The target was a bacterial CAP domain-containing protein.

Target sequence: MSQVVTARGITYRKDDLMALINAKRISNGVSPLKYNQQLNQAAQQKAEDMSKNNYFSHVSPIDGTKWSNFIESSGYNYVEAGENLANGFDNPNEMVESWMDSPTHRQNIVSKGMKETGFGIALGKLDETPTVFVVQVFGRENN

Starting minibinder: MIRVYLYNPRRLPGWKPGRRYRYAVLIEDDDGAPALIKFFASREELEAFIRRVLPGRRYELYAYR

Modelled complex:
């Protein structure tokens, strides 16, 4: 798994994000997610796309590419998938708390149907302001 | 607004999980972009999911020919 250090010296590690997310799932009575390399690749490509193209959205304003297109391109054959995005947090724990306070982000995190996950982290800018983009994608394969 | 779509190859991602999955939900964020995609084998399962997960929320059902 990879990591990123922000301009203020804050470290984002995918292992740390995984632990924070699974702690929230466990406290909500849901089984922990398992890491998936294809979802991790998709999430990382999404984070890098937002960094390269200076946007923050589930859909690219440049060419209309959707977050789900990155998952499909990774070869992950999902029957359920989701994406949570964040930017600009100095503290990974605070970022996860903010997701849990948002109903749509919370639903992805505590969904009983989601079984696997991956993360993307990229440094970039938004409106001339340095930021860190964080992507979490969730999935369940057709089994 | 949360939008719900009936399965249609033109509106949903090109990936199809199999012929038994005839229904899908796209939950869109406030910008209108989908943040969750879920496939279902039956309308009853789709409707039960919506009631459980999105109680009292307004949604639109879309179908393609």
């Amino acid at each position: 798994m990879s990591q990123v250090v922000t301009a203020r010296g804050i470290t984002y590690r995918k292992d740390d994000l995984m632990a924070l997310i699974n702690a929230k799932r466990i406290s909500n009575g849901v089984s922990p997610l398992k890491y998936n390399q294809q979802l991790n690749q998709a999430a990382q490509q999404k984070a890098e796309d937002m960094s390269k193209n200076n946007y923050f959205s589930h859909v690219s304003p440049i060419d209309g590419t959707k977050w789900s297109n990155f998952i499909e391109s990774s070869g992950y054959n999902y029957v359920e998938a989701g994406e949570n995005l964040a930017n600009g947090f100095d503290n990974p724990n605070e970022m996860v708390e903010s997701w849990m306070d948002s109903p749509t982000h919370r639903q992805n995190i505590v969904s009983k149907g989601m079984k696997e996950t991956g993360f993307g982290i990229a440094l970039g800018k938004l409106d001339e302001t340095p930021t860190v983009f964080v992507v979490q994608v969730f999935g369940r394969e057709n089994n | 607004m949360i939008r719900v779509y009936l399965y249609n190859p033109r509106r949903l991602p090109g990936w199809k999980p199999g012929r038994r999955y005839r229904y899908a939900v796209l939950i869109e964020d406030d910008d209108g972009a989908p943040a969750l995609i879920k496939f279902f084998a039956s309308r009853e399962e789709l409707e039960a999911f919506i009631r459980r997960v999105l109680p009292g929320r307004r949604y639109e059902l879309y179908a393609y020919r």

Every structure here, and every verdict on whether an edit helped, hurt or preserved binding, was computed rather than measured.

The first mutant, p.Lys38Asn, was predicted to come out behind the starting design. Binder Lys38 had formed a salt bridge with target Glu80, despite the like charge of target Arg140 nearby. Short, neutral asparagine cannot make that bridge, which may explain why the mutant could not be placed reliably.

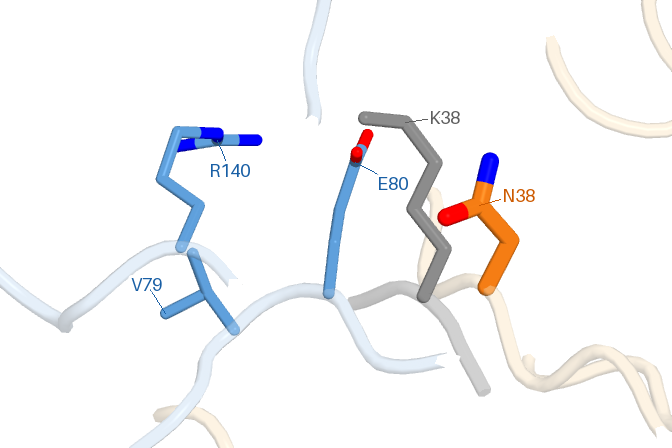
p.Lys38Asn near target Val79, Glu80 and Arg140, with the old side chain gray, the new one orange and target residues blue. The close-ups each come from a single predicted structure, whose polar contacts are dashed; the text counts only contacts that most of the models share.

Set against the same working design, p.Arg20Tyr had inferior predicted binding. Arg20, in a binder loop, had hydrogen-bonded to target Asn142. With tyrosine the binding arrangement became uncertain, perhaps because a stiff ring could not replace arginine's flexible, polar reach.

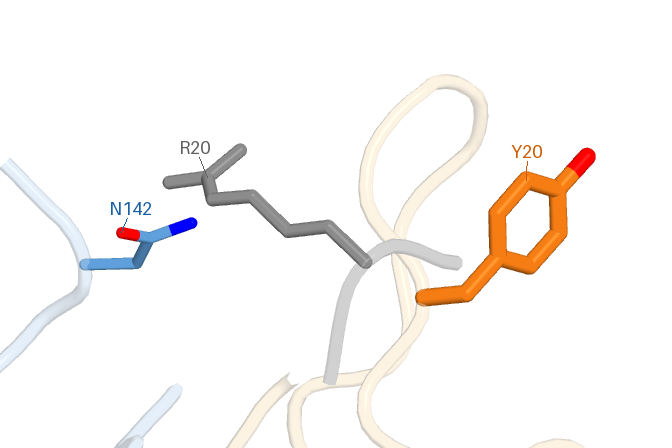
p.Arg20Tyr beside target Asn142.

With p.Pro13Ala and p.Leu36Gly together, modelled binding held steady. Binder Ala13 brushed target Glu72, while Gly36, in the third strand, kept only some of leucine's faint contacts. Binder Asp29 also stopped resting against target His58. Leucine had apparently contributed little, though the edits could have offset each other.

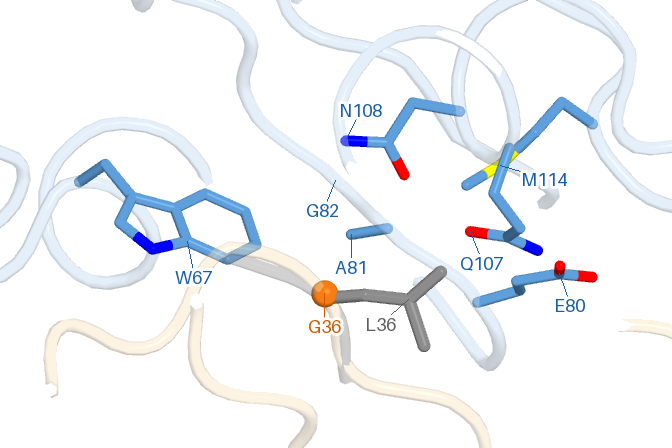
p.Leu36Gly among target Trp67, Glu80, Ala81, Gly82 and Met114.

The edit p.Leu36Phe strengthened predicted binding. Where leucine had only grazed the target, the larger ring settled against its Glu80 and Met114, probably filling spare space. Binder Tyr21 also gained contact with target Asn142. This mutant became the working design.

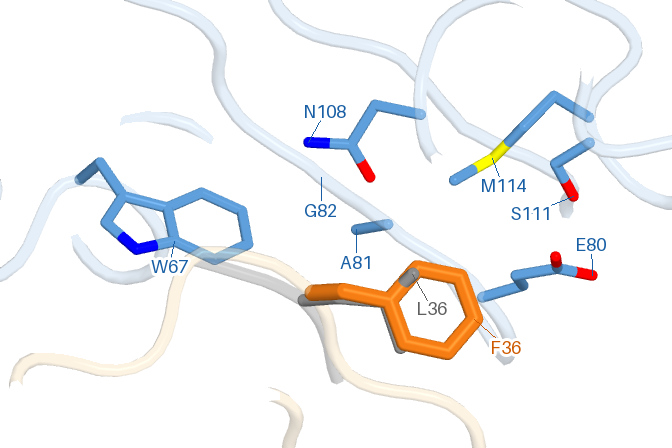
p.Leu36Phe near target Glu80 and Met114.

Next, p.Asp29Phe was expected to fall far behind the working design. Asp29, in the binder's second strand, had hydrogen-bonded to target His58 and Thr104. Phenylalanine cannot make those bonds, and no dependable complex emerged, suggesting that this site suited a small polar group.

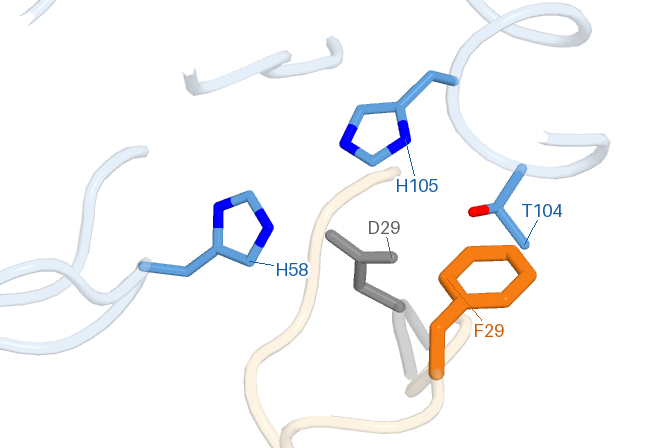
p.Asp29Phe beside target His58, Thr104 and His105.

The mutant combining p.Trp15Phe and p.Phe36Leu proved far inferior in the prediction. Binder Phe15 still lay against target Glu72, Asn77 and Tyr78 but, lacking tryptophan's ring NH, lost the hydrogen bond to Asn77. Leu36 gave up the close fit with target Glu80 and Met114, and binder Tyr21 let go of target Asn142. Either edit could have been costly.

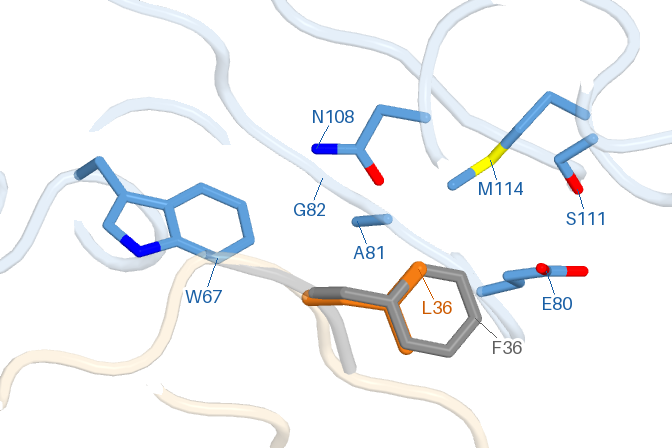
p.Phe36Leu near target Glu80 and Met114.

With p.Gly18Asp, computed binding improved. Binder Gly18 had made no lasting contact, whereas aspartate hydrogen-bonded to target Asn142, and neighbouring Pro17 gained contact with target Tyr78 and Asn142. The new bond plausibly steadied the loop, and the edit was carried forward.

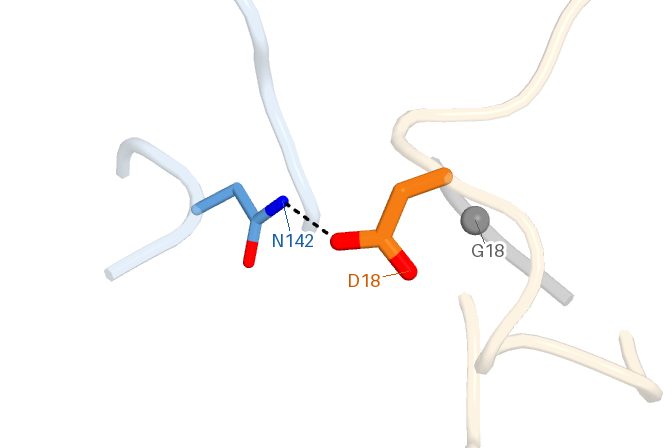
p.Gly18Asp beside target Asn142.

The edit p.Phe36Val greatly weakened predicted binding. Valine only skimmed the target and no longer leaned on its Glu80 and Met114. The binder's Pro17 and Tyr21 lost contacts too, so in this background the ring seemed to help seat the distant loop.

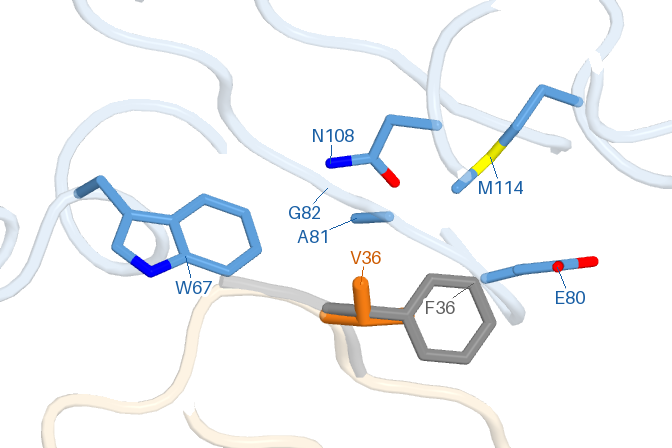
p.Phe36Val near target Trp67, Glu80, Gly82 and Met114.

The p.Pro17Arg mutant was predicted to trail the working design. Binder Pro17 had nestled against target Tyr78, Val79 and Asn142, while arginine found no stable partner. Binder Trp15 lost its packing as well, suggesting that proline's rigidity had shaped the loop.

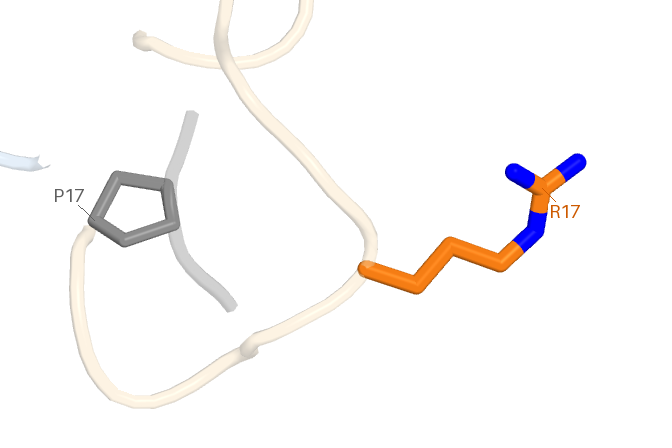
p.Pro17Arg, with the old binder laid onto the new pose and no target residue close enough to draw.

Compared with the working design, p.Arg20Phe with p.Val53Ile had poorer modelled binding. Binder Phe20 lost the hydrogen bond to target Asn142, and nearby Trp15 and Pro17 shed contacts. In the binder's helix, Ile53 grazed target Gln107 just as valine had. Given the earlier tyrosine result, position 20 was the likelier cause.

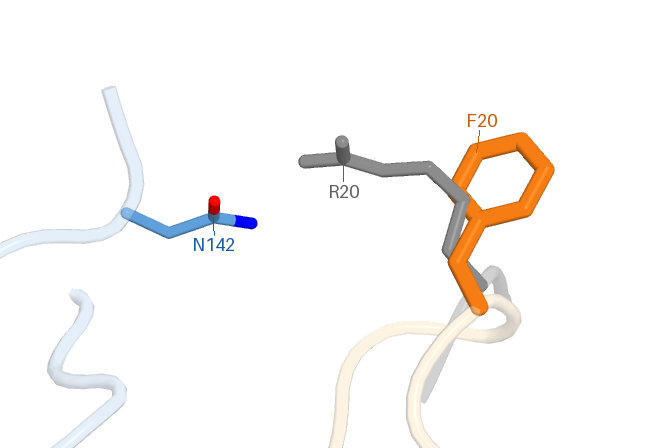
p.Arg20Phe beside target Asn142.

With p.Asp18Tyr and p.Lys38Glu, predicted binding deteriorated sharply. The mutant had no trustworthy placement. The edits removed the aspartate that bonded to target Asn142 and turned the partner of target Glu80 negative. Charge repulsion was a plausible contributor, but the effects could not be separated.

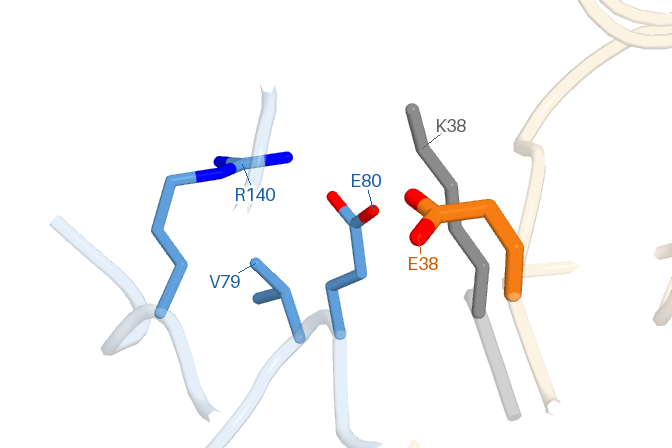
p.Lys38Glu near target Val79, Glu80 and Arg140, with the mutant laid onto the earlier design's pose.

Together, p.Pro34Ala and p.Phe36Val strengthened computed binding. Binder Pro34 had made a backbone hydrogen bond to target Trp67; alanine instead bonded to target His58 and lay against Thr104 and His105. Binder Gly32 gained a backbone bond to target His105, while Val36 touched only lightly and Pro17 lost some contact. Because valine alone had done badly in this same design, Ala34 appeared responsible, perhaps because removing proline freed a backbone NH and let the strand shift. Both edits entered the working design.

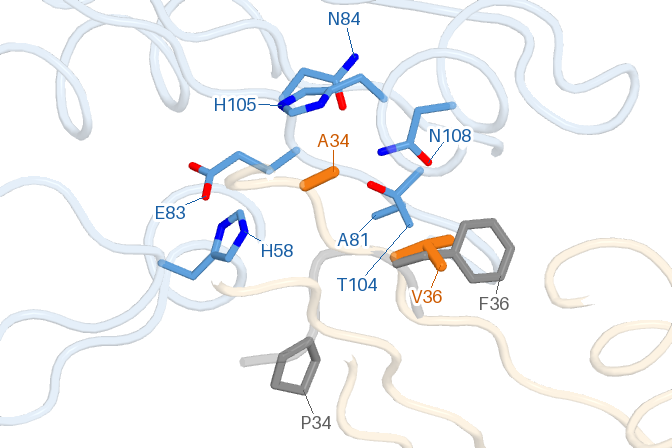
p.Pro34Ala and p.Phe36Val near target His58, Glu83, Thr104 and His105.

The p.Ala33Gly mutant was expected to finish level with the working design. Binder Gly33 lost alanine's packing against target Phe56 and Leu85, but kept the backbone pairing with Leu85 and traded a backbone bond to His105 for one to His58. The backbone seemed to matter more than the methyl group, and alanine stayed.

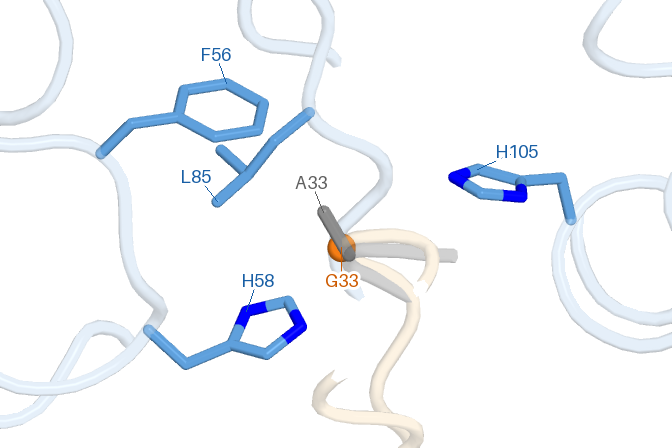
p.Ala33Gly among target Phe56, His58, Leu85 and His105.

The pair p.Pro17Gly and p.Gly32Ile was far inferior in predicted binding. Binder Ile32 kept the backbone bond to target His105 and added packing against it and Thr104. However, Gly17 left target Val79, and binder Trp15 lost its hold on target Glu72, Asn77 and Tyr78. This echoed the earlier loss of Pro17, though isoleucine could have shared the blame.

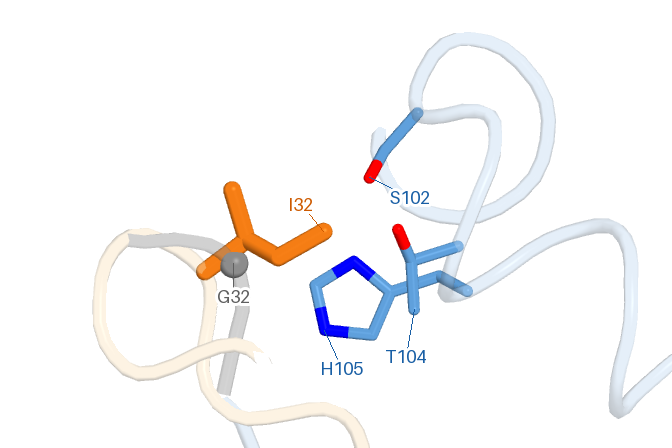
p.Gly32Ile beside target Ser102, Thr104 and His105.

With p.Gly32Glu and p.Ala33Gly, modelled binding improved. Binder Glu32 added a hydrogen bond to target Ser102, and Gly33 kept its backbone bonds to target Leu85 and His105. Since Gly33 alone had been neutral, the glutamate probably supplied the gain. Both edits were carried forward.

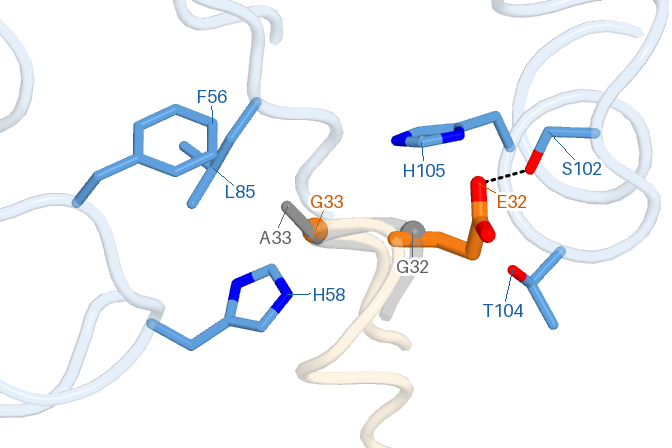
p.Gly32Glu and p.Ala33Gly near target Leu85, Ser102, Thr104 and His105.

The edit p.Arg22Pro weakened predicted binding. Neither residue made steady contact with the target from the binder's second strand, yet binder Trp15 and Pro17 lost packing. Proline fits strands poorly and may have disturbed the preceding loop.

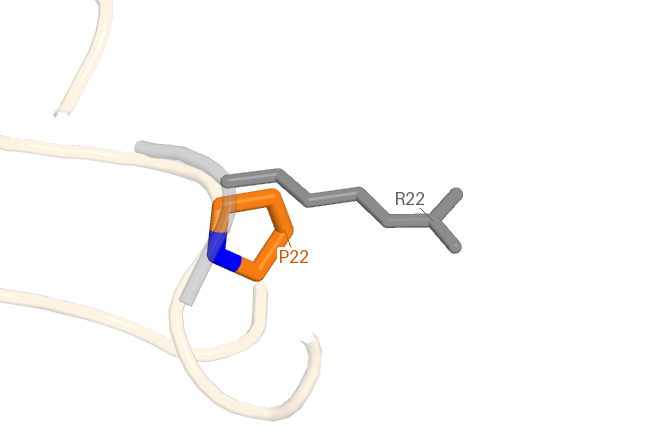
p.Arg22Pro, with no target residue close enough to draw.

The mutant carrying p.Tyr21Glu and p.Glu32Asn was predicted to land far behind the working design. Binder Glu21 lost tyrosine's contact with hydrophobic target Val79, the shorter Asn32 made no bond to target Ser102, and binder Trp15 came loose. New bonds from binder Asp30 to target Ser57 and His58 evidently did not compensate. Neither edit was tested alone.

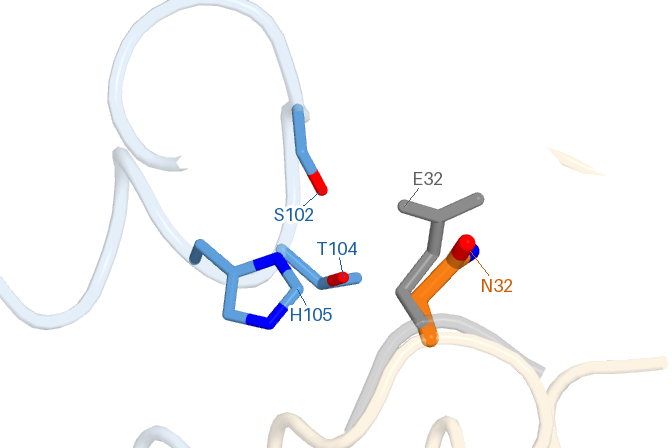
p.Glu32Asn beside target Ser102, Thr104 and His105.

The best design overall carried p.Gly18Asp, p.Gly32Glu, p.Ala33Gly, p.Pro34Ala and p.Leu36Val. Its predicted binding was far better than that of the starting design, and its interface was modelled with confidence.

Final minibinder: MIRVYLYNPRRLPGWKPDRRYRYAVLIEDDDEGAAVIKFFASREELEAFIRRVLPGRRYELYAYR

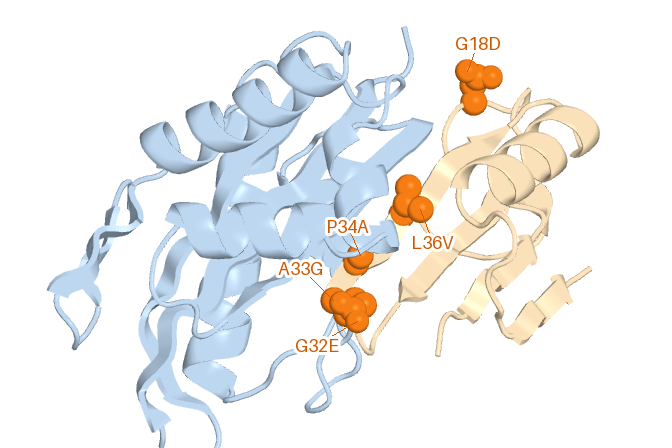
The whole final complex, with the target pale blue, the binder pale orange and side chains that differ from the start as orange spheres.

The predictions favored a binder that laid a strand along the target's own, with binder Gly33, Ala35, Ile37 and Phe39 pairing through their backbones with target Leu85, Glu83, Ala81 and Val79. Hydrophobic Ile37 and Phe39 also covered target Tyr78, and a positive Lys38 met target Glu80. At the strand's start, the predictions favored small residues at binder positions 33 and 34, with Asp29 and Glu32 accepting hydrogen bonds from target Thr104 and Ser102. Position 36 depended on context: phenylalanine did best alongside Pro34, but valine served alongside Ala34.

In the binder's loop, the predictions favored Trp15 against target Glu72, Asn77 and Tyr78, rigid Pro17 and aromatic Tyr21 against target Val79, and Asp18 bonding to target Asn142. They argued against aromatic rings at binder positions 20 and 29, removing or reversing the charge at 38, replacing Pro17, and placing proline at 22. Many poorer mutants loosened Trp15 without editing it, so preserving the shape of that loop appeared as important as adding contacts.